# Mutating a nanobody against bacterial ribosomal protein uL18

The starting design is a 120-residue nanobody (VHH) that lies across the β-sheet and adjoining loops of uL18, a protein of the bacterial large ribosomal subunit. None of the binders described here has been made or assayed; structures and outcomes alike are computed.

Target sequence: MKKHITTDRKIRRKKRVSMNIIGSAEKPRISVYRSTKNVYAQAIDDTTETTVCAVHSKTVPNGKKADESFEVGKKLGTLLKEKNITKAVFDRGPYTYLGRVKRLAEGLREAGIQV

Starting design: EVQLVESGGGVVQPGGSLRLSCAASGFTFSDRAMSWVRQAPGKGPEWVSSIIPDGSDTYYADSVKGRFTISRDNSKNTLYLQMNSLRPEDTALYYCAREVFFDGYAIGKSSQGTLVTVSS

Computed backbone of the complex, before any changes:
Amino acid sequence: MKKHITTDRKIRRKKRVSMNIIGSAEKPRISVYRSTKNVYAQAIDDTTETTVCAVHSKTVPNGKKADESFEVGKKLGTLLKEKNITKAVFDRGPYTYLGRVKRLAEGLREAGIQV
Amino acid sequence: EVQLVESGGGVVQPGGSLRLSCAASGFTFSDRAMSWVRQAPGKGPEWVSSIIPDGSDTYYADSVKGRFTISRDNSKNTLYLQMNSLRPEDTALYYCAREVFFDGYAIGKSSQGTLVTVSS
């Protein structure tokens, strides 16, 4: 009876793929935190355990009707471009990605970052 | 080597309180956003809370908002989680992480966590 082993392998494969998102100096990993009022994003180089740059929504246009997530993404992308970085990586879950951080990713792309 | 050591877990009745601690070493703690993640028996990891490097802003899952408070002391390289009004569904292994993906995974887990059991 081997069917339990087969099912367990598929589950392990999904977890390994999700856990293998690793940022580098050339393609840092974007970590995003969002509350009802604020957005914070970090670009991380996992190979050196350093933060390449970070943006808090308080440092971008945040007045009435401002799209703070887009502006955070745009500023983060500008900082990355100043460091000659043109690529970044988010979480591997596209639905979670689109539902929570879509506007930030659009801001990064507006600044010229391939995400 | 990155190390994260959790403590402060235990058994508590519903409505009770616990304070978790996470001692960090092997990286510049004051430059990293930090998170608490929990894993209930038979479930996948669930993000609980996060705090930015200078501690000026905090983030919570809807399931814990208003009951849990994350904080940090950068002079001691320590992360905290104050848990109030605990419920049986808060029973889980709690661990800290330098950052968390949106689905609750923590990259570079290097600890055993601290067990919180909420039961009558």

Numbering is sequential along each chain and follows no antibody scheme. All mutations are in the binder, and residues belong to it unless assigned to the target.

At the centre of the interface, Ala33 of the first complementarity-determining region (CDR1) joins Ser50, Ile52, Pro53 and Tyr59 of CDR2 in covering target Tyr33 and Tyr40. Nearby, Asp57 hydrogen-bonds to target Asn38 and His56. At the base of CDR3, Arg98 and Glu99 form salt bridges with target Glu49 and Arg29, respectively. Each step is compared with the reference, the best design so far, which is initially this one.

## 1. Asp54Ser, Asp57Arg, Phe102Tyr and Tyr105Phe

Asp54 has no stable partner, while Asp57 bonds to target Asn38 and His56. In CDR3, Phe102 rests against target Val32, Asp91, Thr96 and Val101, and Tyr105 against target Ser18. Introducing these mutations lowers the predicted affinity, and the variant cannot be placed reliably. A long, positive arginine may be unable to reproduce the hydrogen bonds of Asp57.

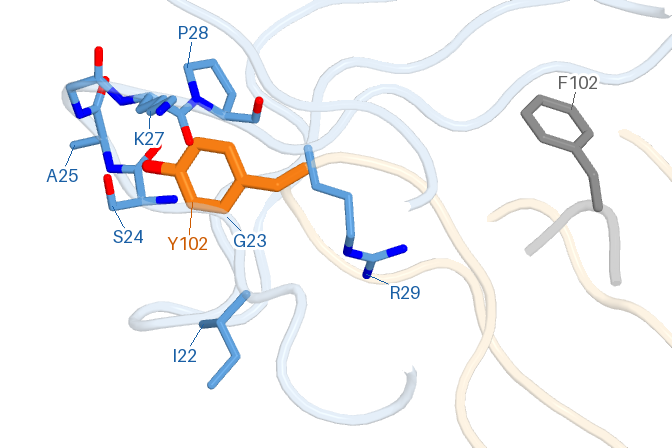
Phe102Tyr overlaid on the reference pose near target Ile22 to Arg29, with the old side chain gray, the new one orange and target residues blue. Throughout, dashed lines are the polar contacts of just the one model drawn; the text goes by what most predictions agree on, which may be fewer bonds.

## 2. Ala33Leu, Ser50Asn, Ile52Ala and Glu99Phe

Ala33 and Ser50 touch target Tyr33, Ile52 touches target Tyr40, and Glu99 pairs with target Arg29. With these four mutations, modelled binding weakens. No dependable pose emerges, perhaps because a salt bridge and hydrophobic bulk are removed together.

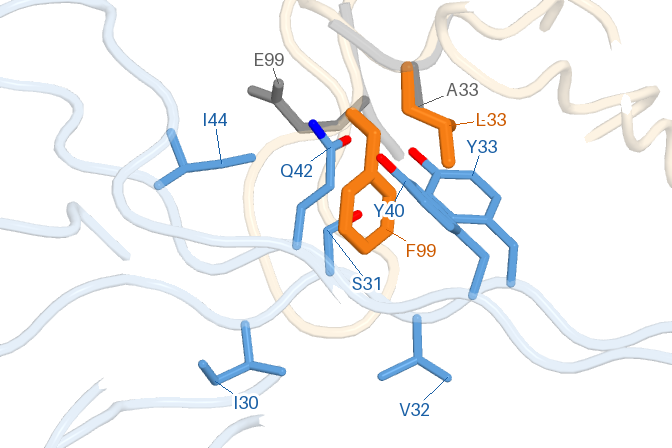
Glu99Phe and Ala33Leu overlaid on the reference pose, with target Tyr33, Tyr40, Gln42 and Ile44.

## 3. Pro53Met and Glu99Arg

Pro53 lies against target Tyr40, and Glu99 against target Arg29 and Ile44. The net prediction for this pair is poorer binding, with an uncertain placement. Repulsion between the new arginine and target Arg29 is a plausible cause, although losing the rigid proline could also matter.

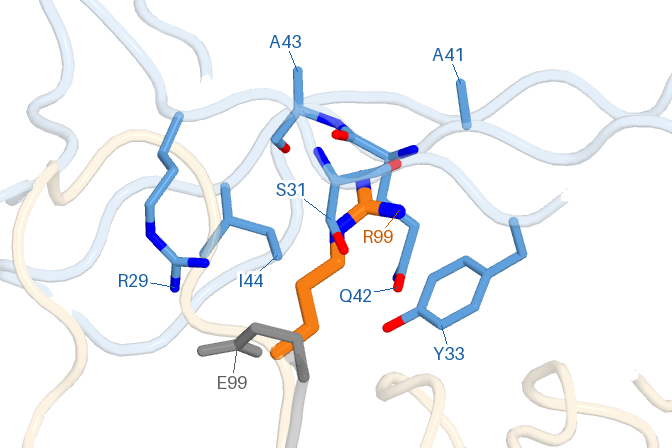
Glu99Arg overlaid on the reference pose, with target Arg29, Gln42 and Ile44.

## 4. Ile52Gly and Tyr59Gln

Ile52 covers target Tyr40, while Tyr59 spans target Tyr33, Arg34 and Ser35. One would expect this variant to bind more weakly than the reference. Its contacts are unresolved, but both mutations remove nonpolar surface that probably helps to bury the target's tyrosines.

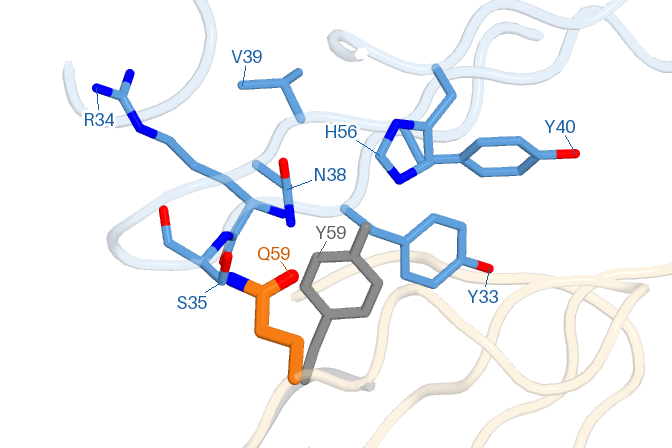
Tyr59Gln overlaid on the reference pose, with target Tyr33, Arg34 and Ser35.

## 5. Phe101Arg and Phe102Ala

Both phenylalanines touch target Asp91, and Phe102 also reaches target Val32, Thr96 and Val101. When binding is computed, the result is approximate parity with the reference, which is retained. Arg101 meets target Ile21 and Asp91, and Ala102 meets target Gly93. Neither ring appears essential, though the mutations could offset each other.

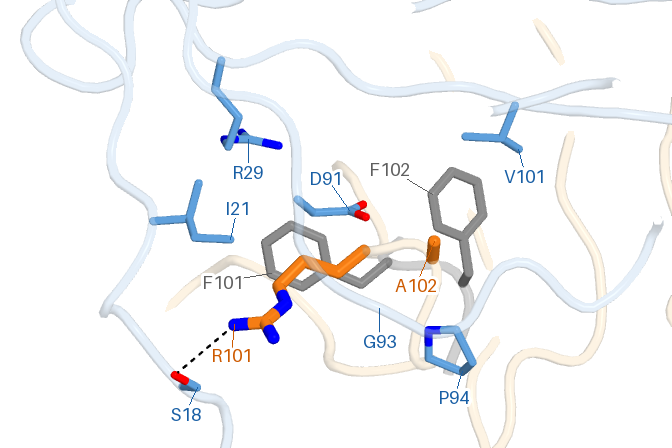
Phe102Ala and Phe101Arg with target Ile21, Asp91 and Gly93.

## 6. Ala33Leu and Phe102Ile

Ala33 touches target Tyr33 and shares a backbone hydrogen bond with target Gln42; Phe102 occupies the patch around target Val32. Introducing both mutations leaves the predicted affinity about level, and neither is kept. In a shifted pose, Leu33 additionally reaches target Tyr40, whereas Ile102 only grazes target Arg92. Tyr59 gains a hydrogen bond to target His56 but leaves target Arg34, so gains and losses may cancel.

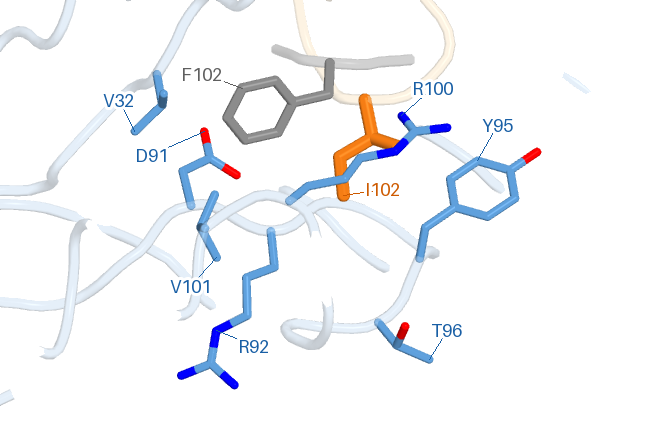
Phe102Ile with target Val32, Asp91 and Arg92.

## 7. Asp31Tyr, Ser50Met, Ile52Trp and Arg98Tyr

Asp31 has backbone hydrogen bonds with target Gln42 and Thr51, Ser50 and Ile52 meet the target's central tyrosines, and Arg98 pairs with target Glu49. With these mutations, predicted binding weakens and no clear pose remains. Crowding at the centre and loss of the salt bridge are both possible causes.

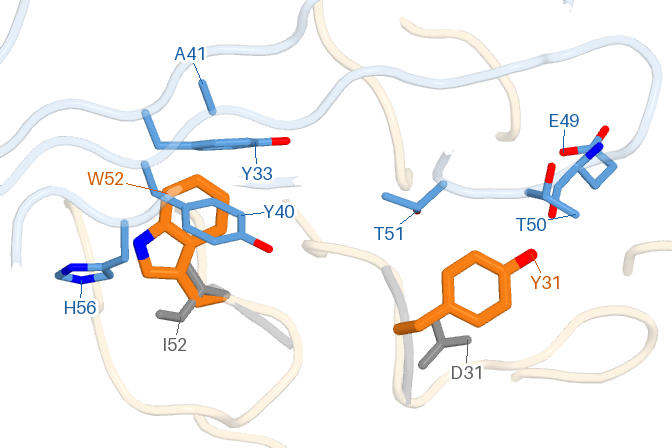
Asp31Tyr and Ile52Trp overlaid on the reference pose, with target Tyr33, Tyr40 and Thr51.

## 8. Ser35Gly, Ile52Thr, Phe102Val and Ile107Asn

Ser35 brushes target Tyr33, Ile52 covers target Tyr40, Phe102 sits by target Val32 and Asp91, and Ile107 has no consistent partner. On balance, the prediction is poorer binding, without a trustworthy pose. Since position 102 has tolerated smaller residues, suspicion falls more on the other mutations, particularly the polar threonine at 52.

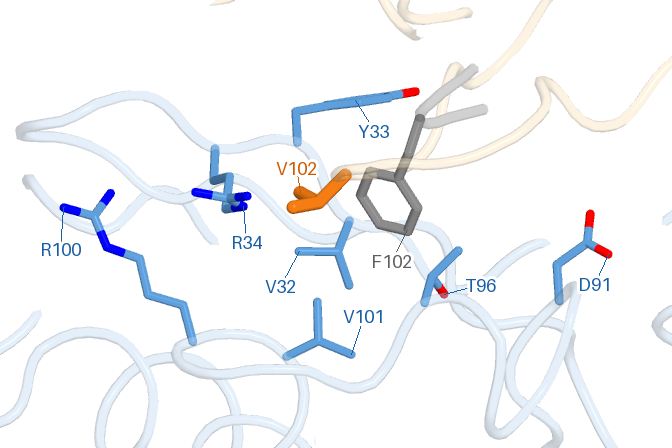
Phe102Val with target Val32, Asp91, Thr96 and Val101.

## 9. Ile52Leu and Asp57Arg

Ile52 contacts target Tyr40, and Asp57 bonds to target Asn38 and His56. This variant would be expected to bind less tightly than the reference, and its orientation is unsettled. Leucine preserves hydrophobicity, which points toward Asp57Arg, shared with step 1, although altered branching at 52 cannot be excluded.

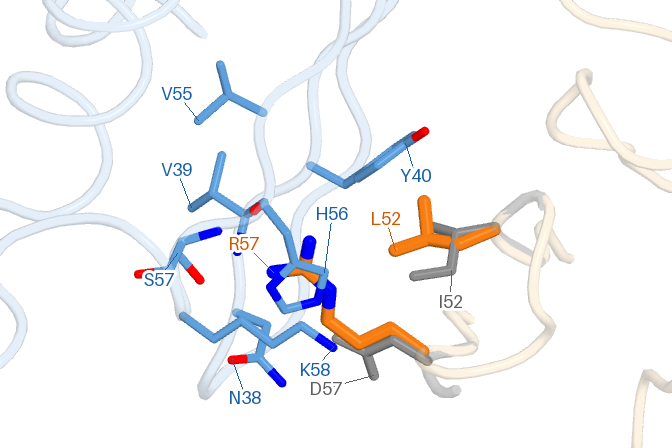
Asp57Arg and Ile52Leu overlaid on the reference pose, with target Asn38, Tyr40, His56 and Lys58.

## 10. Asp31Asn, Arg32Gln, Ile52Pro and Tyr59Asp

Asp31 bonds to target Gln42 and Thr51, and Arg32 pairs with target Glu49 while lying near the like charge of target Arg29. Ile52 and Tyr59 cover the target's central tyrosines. Computed binding shows a loss relative to the reference, with no reliable placement. Any relief of repulsion is presumably outweighed by lost packing and charge pairing.

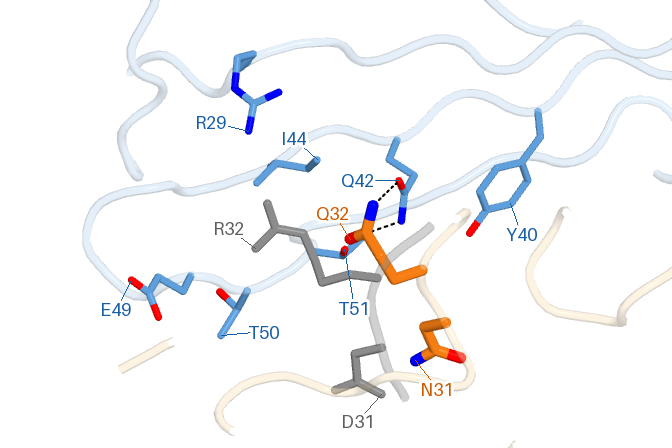
Arg32Gln and Asp31Asn with target Arg29, Gln42, Glu49 and Thr51.

## 11. Ser35Asp, Asp54Tyr, Tyr59Phe and Phe101His

Ser35 skims target Tyr33, Asp54 lacks a regular partner, Tyr59 lies along target residues 33 to 35, and Phe101 touches target Asp91. Introducing these mutations roughly preserves the predicted affinity, so the reference stands. The binder shifts, Asp35 hydrogen-bonds to target Tyr33, and Tyr54 and His101 make only glancing contacts. Phe59 keeps the tyrosine's packing, suggesting that the ring matters more than its hydroxyl.

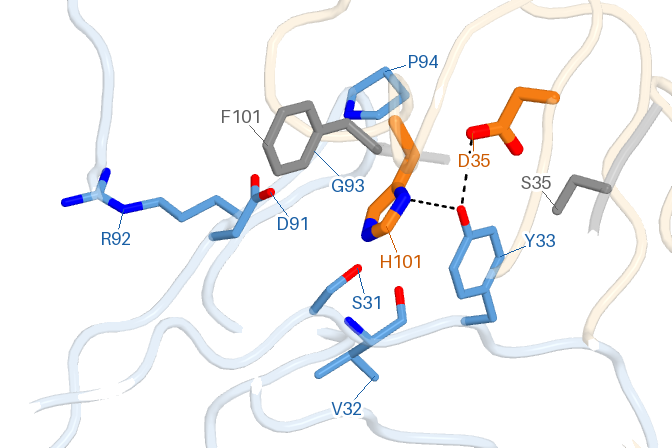
Phe101His and Ser35Asp with target Tyr33, Asp91 and Arg92.

## 12. Asp31Asn, Pro53Gln, Tyr59Gln and Val100Tyr

Asp31 bonds to target Gln42 and Thr51, Pro53 meets target Tyr40, Tyr59 covers target residues 33 to 35, and Val100 grazes target Ser31 and Tyr33. With these mutations, modelled binding weakens and the pose becomes doubtful. Loss of the ring at 59 may contribute, as in steps 4 and 10.

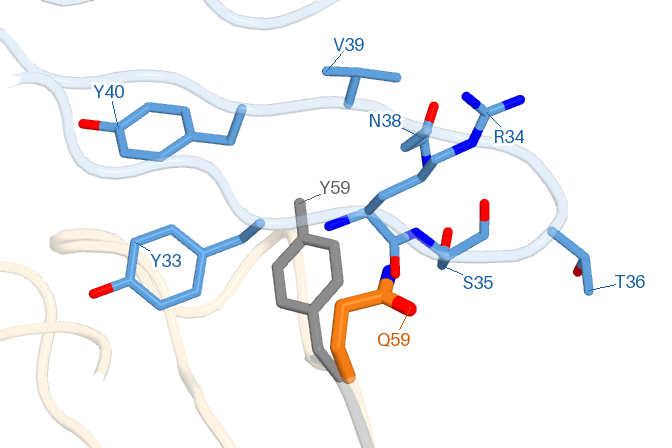
Tyr59Gln overlaid on the reference pose, with target Tyr33, Arg34, Ser35 and Tyr40.

## 13. Asp54Glu and Phe102Leu

Asp54 makes no lasting contact, whereas Phe102 touches target Val32, Asp91, Thr96 and Val101. The overall prediction is that binding is essentially unaffected, and the reference is retained. The pose moves, leaving Glu54 brushing target Tyr40 and Leu102 brushing target Arg34 and Arg100. The extensive packing of Phe102 again seems dispensable.

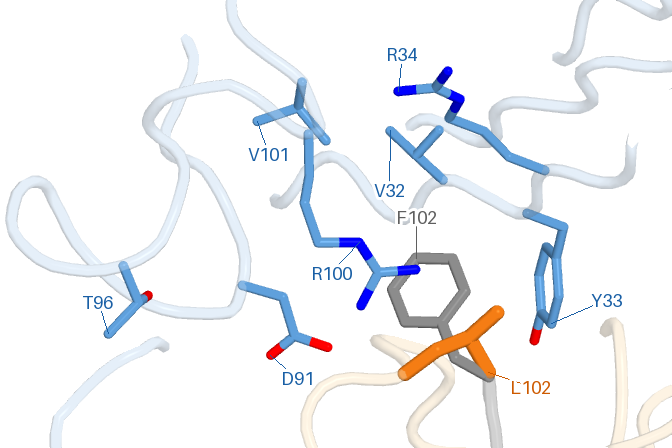
Phe102Leu with target Val32, Arg34 and Arg100.

## 14. Ile52Phe, Asp57Tyr, Glu99Tyr and Tyr105Ile

Ile52 meets target Tyr40, Asp57 bonds to target Asn38 and His56, Glu99 pairs with target Arg29, and Tyr105 touches target Ser18. One would expect weaker binding from this variant than from the reference. No pose is convincing, probably in part because bulky, neutral tyrosines substitute poorly for two engaged carboxylates.

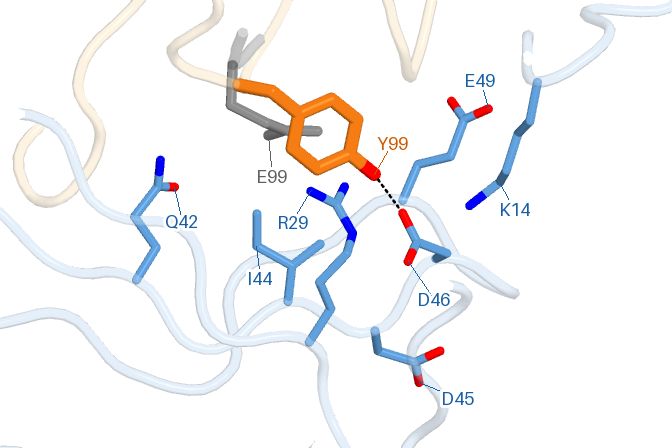
Glu99Tyr with target Arg29, Gln42, Ile44 and Asp46.

## 15. Ala33Leu and Tyr105Arg

Ala33 contacts target Tyr33 and Gln42, and Tyr105 rests on target Ser18. When binding is computed, the result is a large gain, and this variant becomes the reference.

Leu33 now lies against target Tyr33, Tyr40 and Gln42, while Arg105 only skims target Ser18 and Met19. The binder resettles: framework Trp47 reaches target Tyr33, and target Lys58 gains a salt bridge from Asp54 and a hydrogen bond from Ser56. Asp31 loses its backbone hydrogen bonds, but Arg32 escapes the like charge of target Arg29. Leucine plausibly fills the space by the tyrosines better than alanine. Yet it brings no net gain in steps 2 and 6, so the credit belongs to the pair.

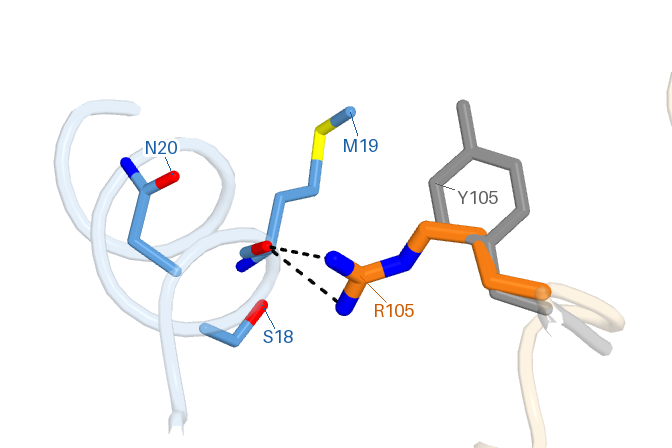
Tyr105Arg with target Ser18, Met19 and Asn20, the previous binder overlaid on the new pose.

## 16. Ile52Trp, Thr58Leu, Glu99Tyr and Val100Gln

In the new reference, Ile52 touches target Tyr40 and His56, Thr58 has no stable partner, Glu99 meets target Ile44, and Val100 shares a backbone hydrogen bond with target Arg29. Introducing these mutations sharply lowers the predicted affinity and leaves no credible pose. Large aromatics at 52 and 99 may fit poorly, consistent with step 14.

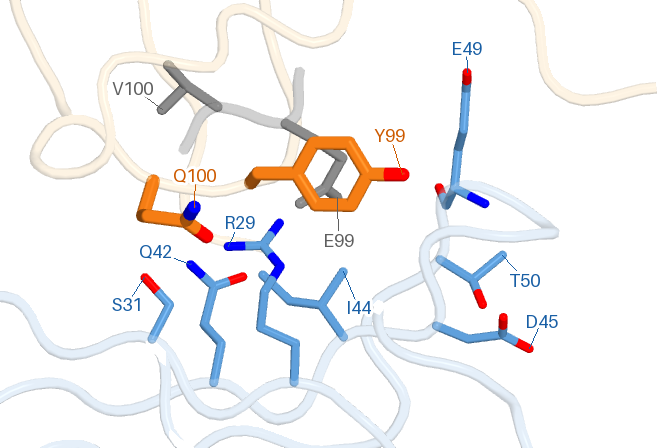
Glu99Tyr and Val100Gln with target Arg29, Ser31, Gln42 and Ile44.

## 17. Asp31Asn, Phe102Gly, Asp103Gly and Ala106Leu

Asp31 and Ala106 have no steady partners, and Asp103 grazes target Met19. Phe102 touches target Val32, Tyr33, Arg92 and Gly93, with a backbone hydrogen bond to target Asp91. With these mutations, predicted binding improves, and all four pass into the reference.

Gly102 keeps the backbone bond, Gly103 brushes target Gly93 and Pro94, and Asn31 and Leu106 remain unengaged. As the pose adjusts, Asp57 packs against target His56 instead of target Asn38, Asp54 loses its salt bridge, and Ile107 loosens from target Asp46. These contacts do not readily explain the gain, though two glycines may let CDR3 settle with less strain.

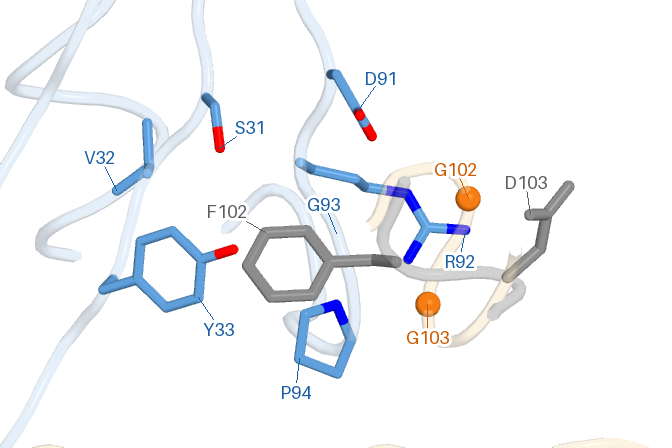
Phe102Gly and Asp103Gly with target Asp91, Arg92, Gly93 and Pro94.

## 18. Phe101Val and Gly108Glu

Phe101 now lies against target Ile21 and Arg29, and Gly108 just reaches target Glu49. The net prediction is poorer binding. In the shifted pose, Val101 only grazes target Asp91, and Glu108 finds no partner. Valine may be too short to replace the ring, and the glutamate may be repelled by target Glu49.

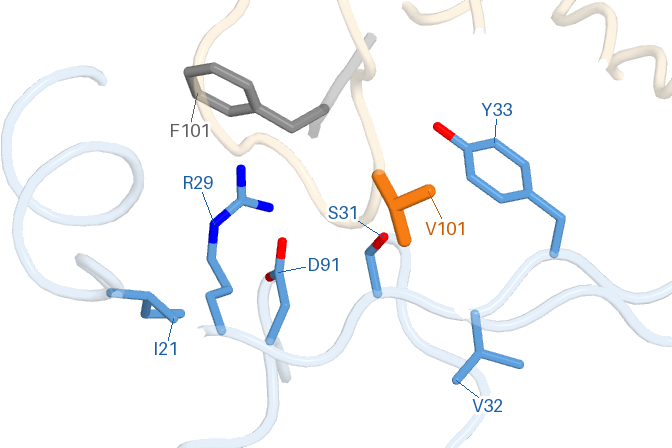
Phe101Val with target Ile21, Arg29 and Asp91.

## 19. Gly103Asp and Ile107Ser

Gly103 lightly touches target Gly93 and Pro94, as Ile107 does target Arg29 and Asp46. One would expect this variant to bind about as tightly as the reference, which is kept. Asp103 rests on target Pro94 and Ser107 hydrogen-bonds to target Asp46, but the pose shifts and Trp47 leaves target Pro94. These exchanges seem to balance.

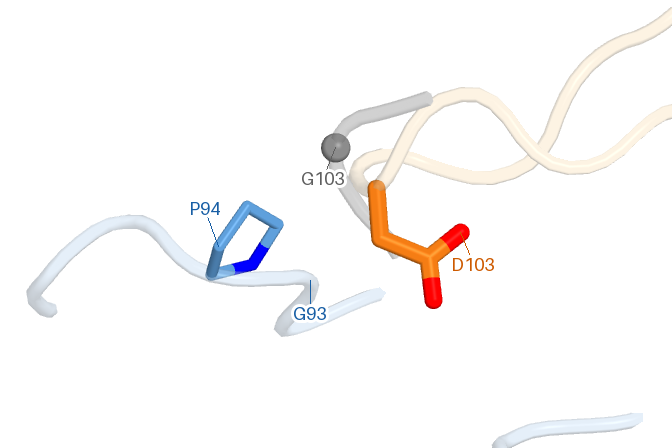
Gly103Asp with target Gly93 and Pro94.

## The resulting design and what uL18 favors

The best design is that of step 17, which carries Asp31Asn, Ala33Leu, Phe102Gly, Asp103Gly, Tyr105Arg and Ala106Leu. It is predicted to bind far better than the starting design, although confidence in its interface is only moderate.

Final design: EVQLVESGGGVVQPGGSLRLSCAASGFTFSNRLMSWVRQAPGKGPEWVSSIIPDGSDTYYADSVKGRFTISRDNSKNTLYLQMNSLRPEDTALYYCAREVFGGGRLIGKSSQGTLVTVSS

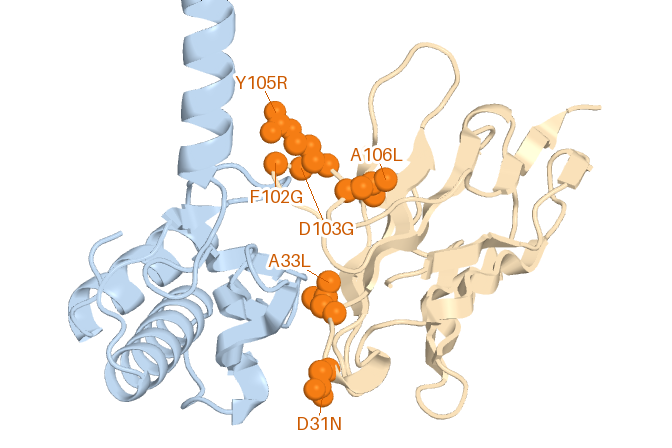
The whole final complex, with the target pale blue, the binder pale orange and side chains that differ from the start as orange spheres.

Because every step combines mutations, preferences at single positions remain inferences. Above all, the predictions favor close, largely hydrophobic cover for target Tyr33 and Tyr40: leucine at 33 (whose gain comes together with Arg105), isoleucine at 52 and an aromatic ring at 59, supported by Trp47 and Ser50.

Around this core they favor complementary polar groups. Glu99 pairs with target Arg29 and hydrogen-bonds to target Ser31, Tyr33 and Gln42. Asp57 bonds to target Asn38 and His56, Ser56 to target Lys58, and Arg32 and Arg98 to target Glu49. In CDR3, a large side chain at 101 appears useful for reaching target Ile21 and Arg29, whereas a backbone hydrogen bond suffices at 102.

The predictions disfavor aromatic or positive residues in place of the acids at 57 and 99, and polar, nonaromatic residues at 59. They also argue for leaving Ile52 alone, since every variant that replaces it, whether with a smaller, larger or similar side chain, fares worse.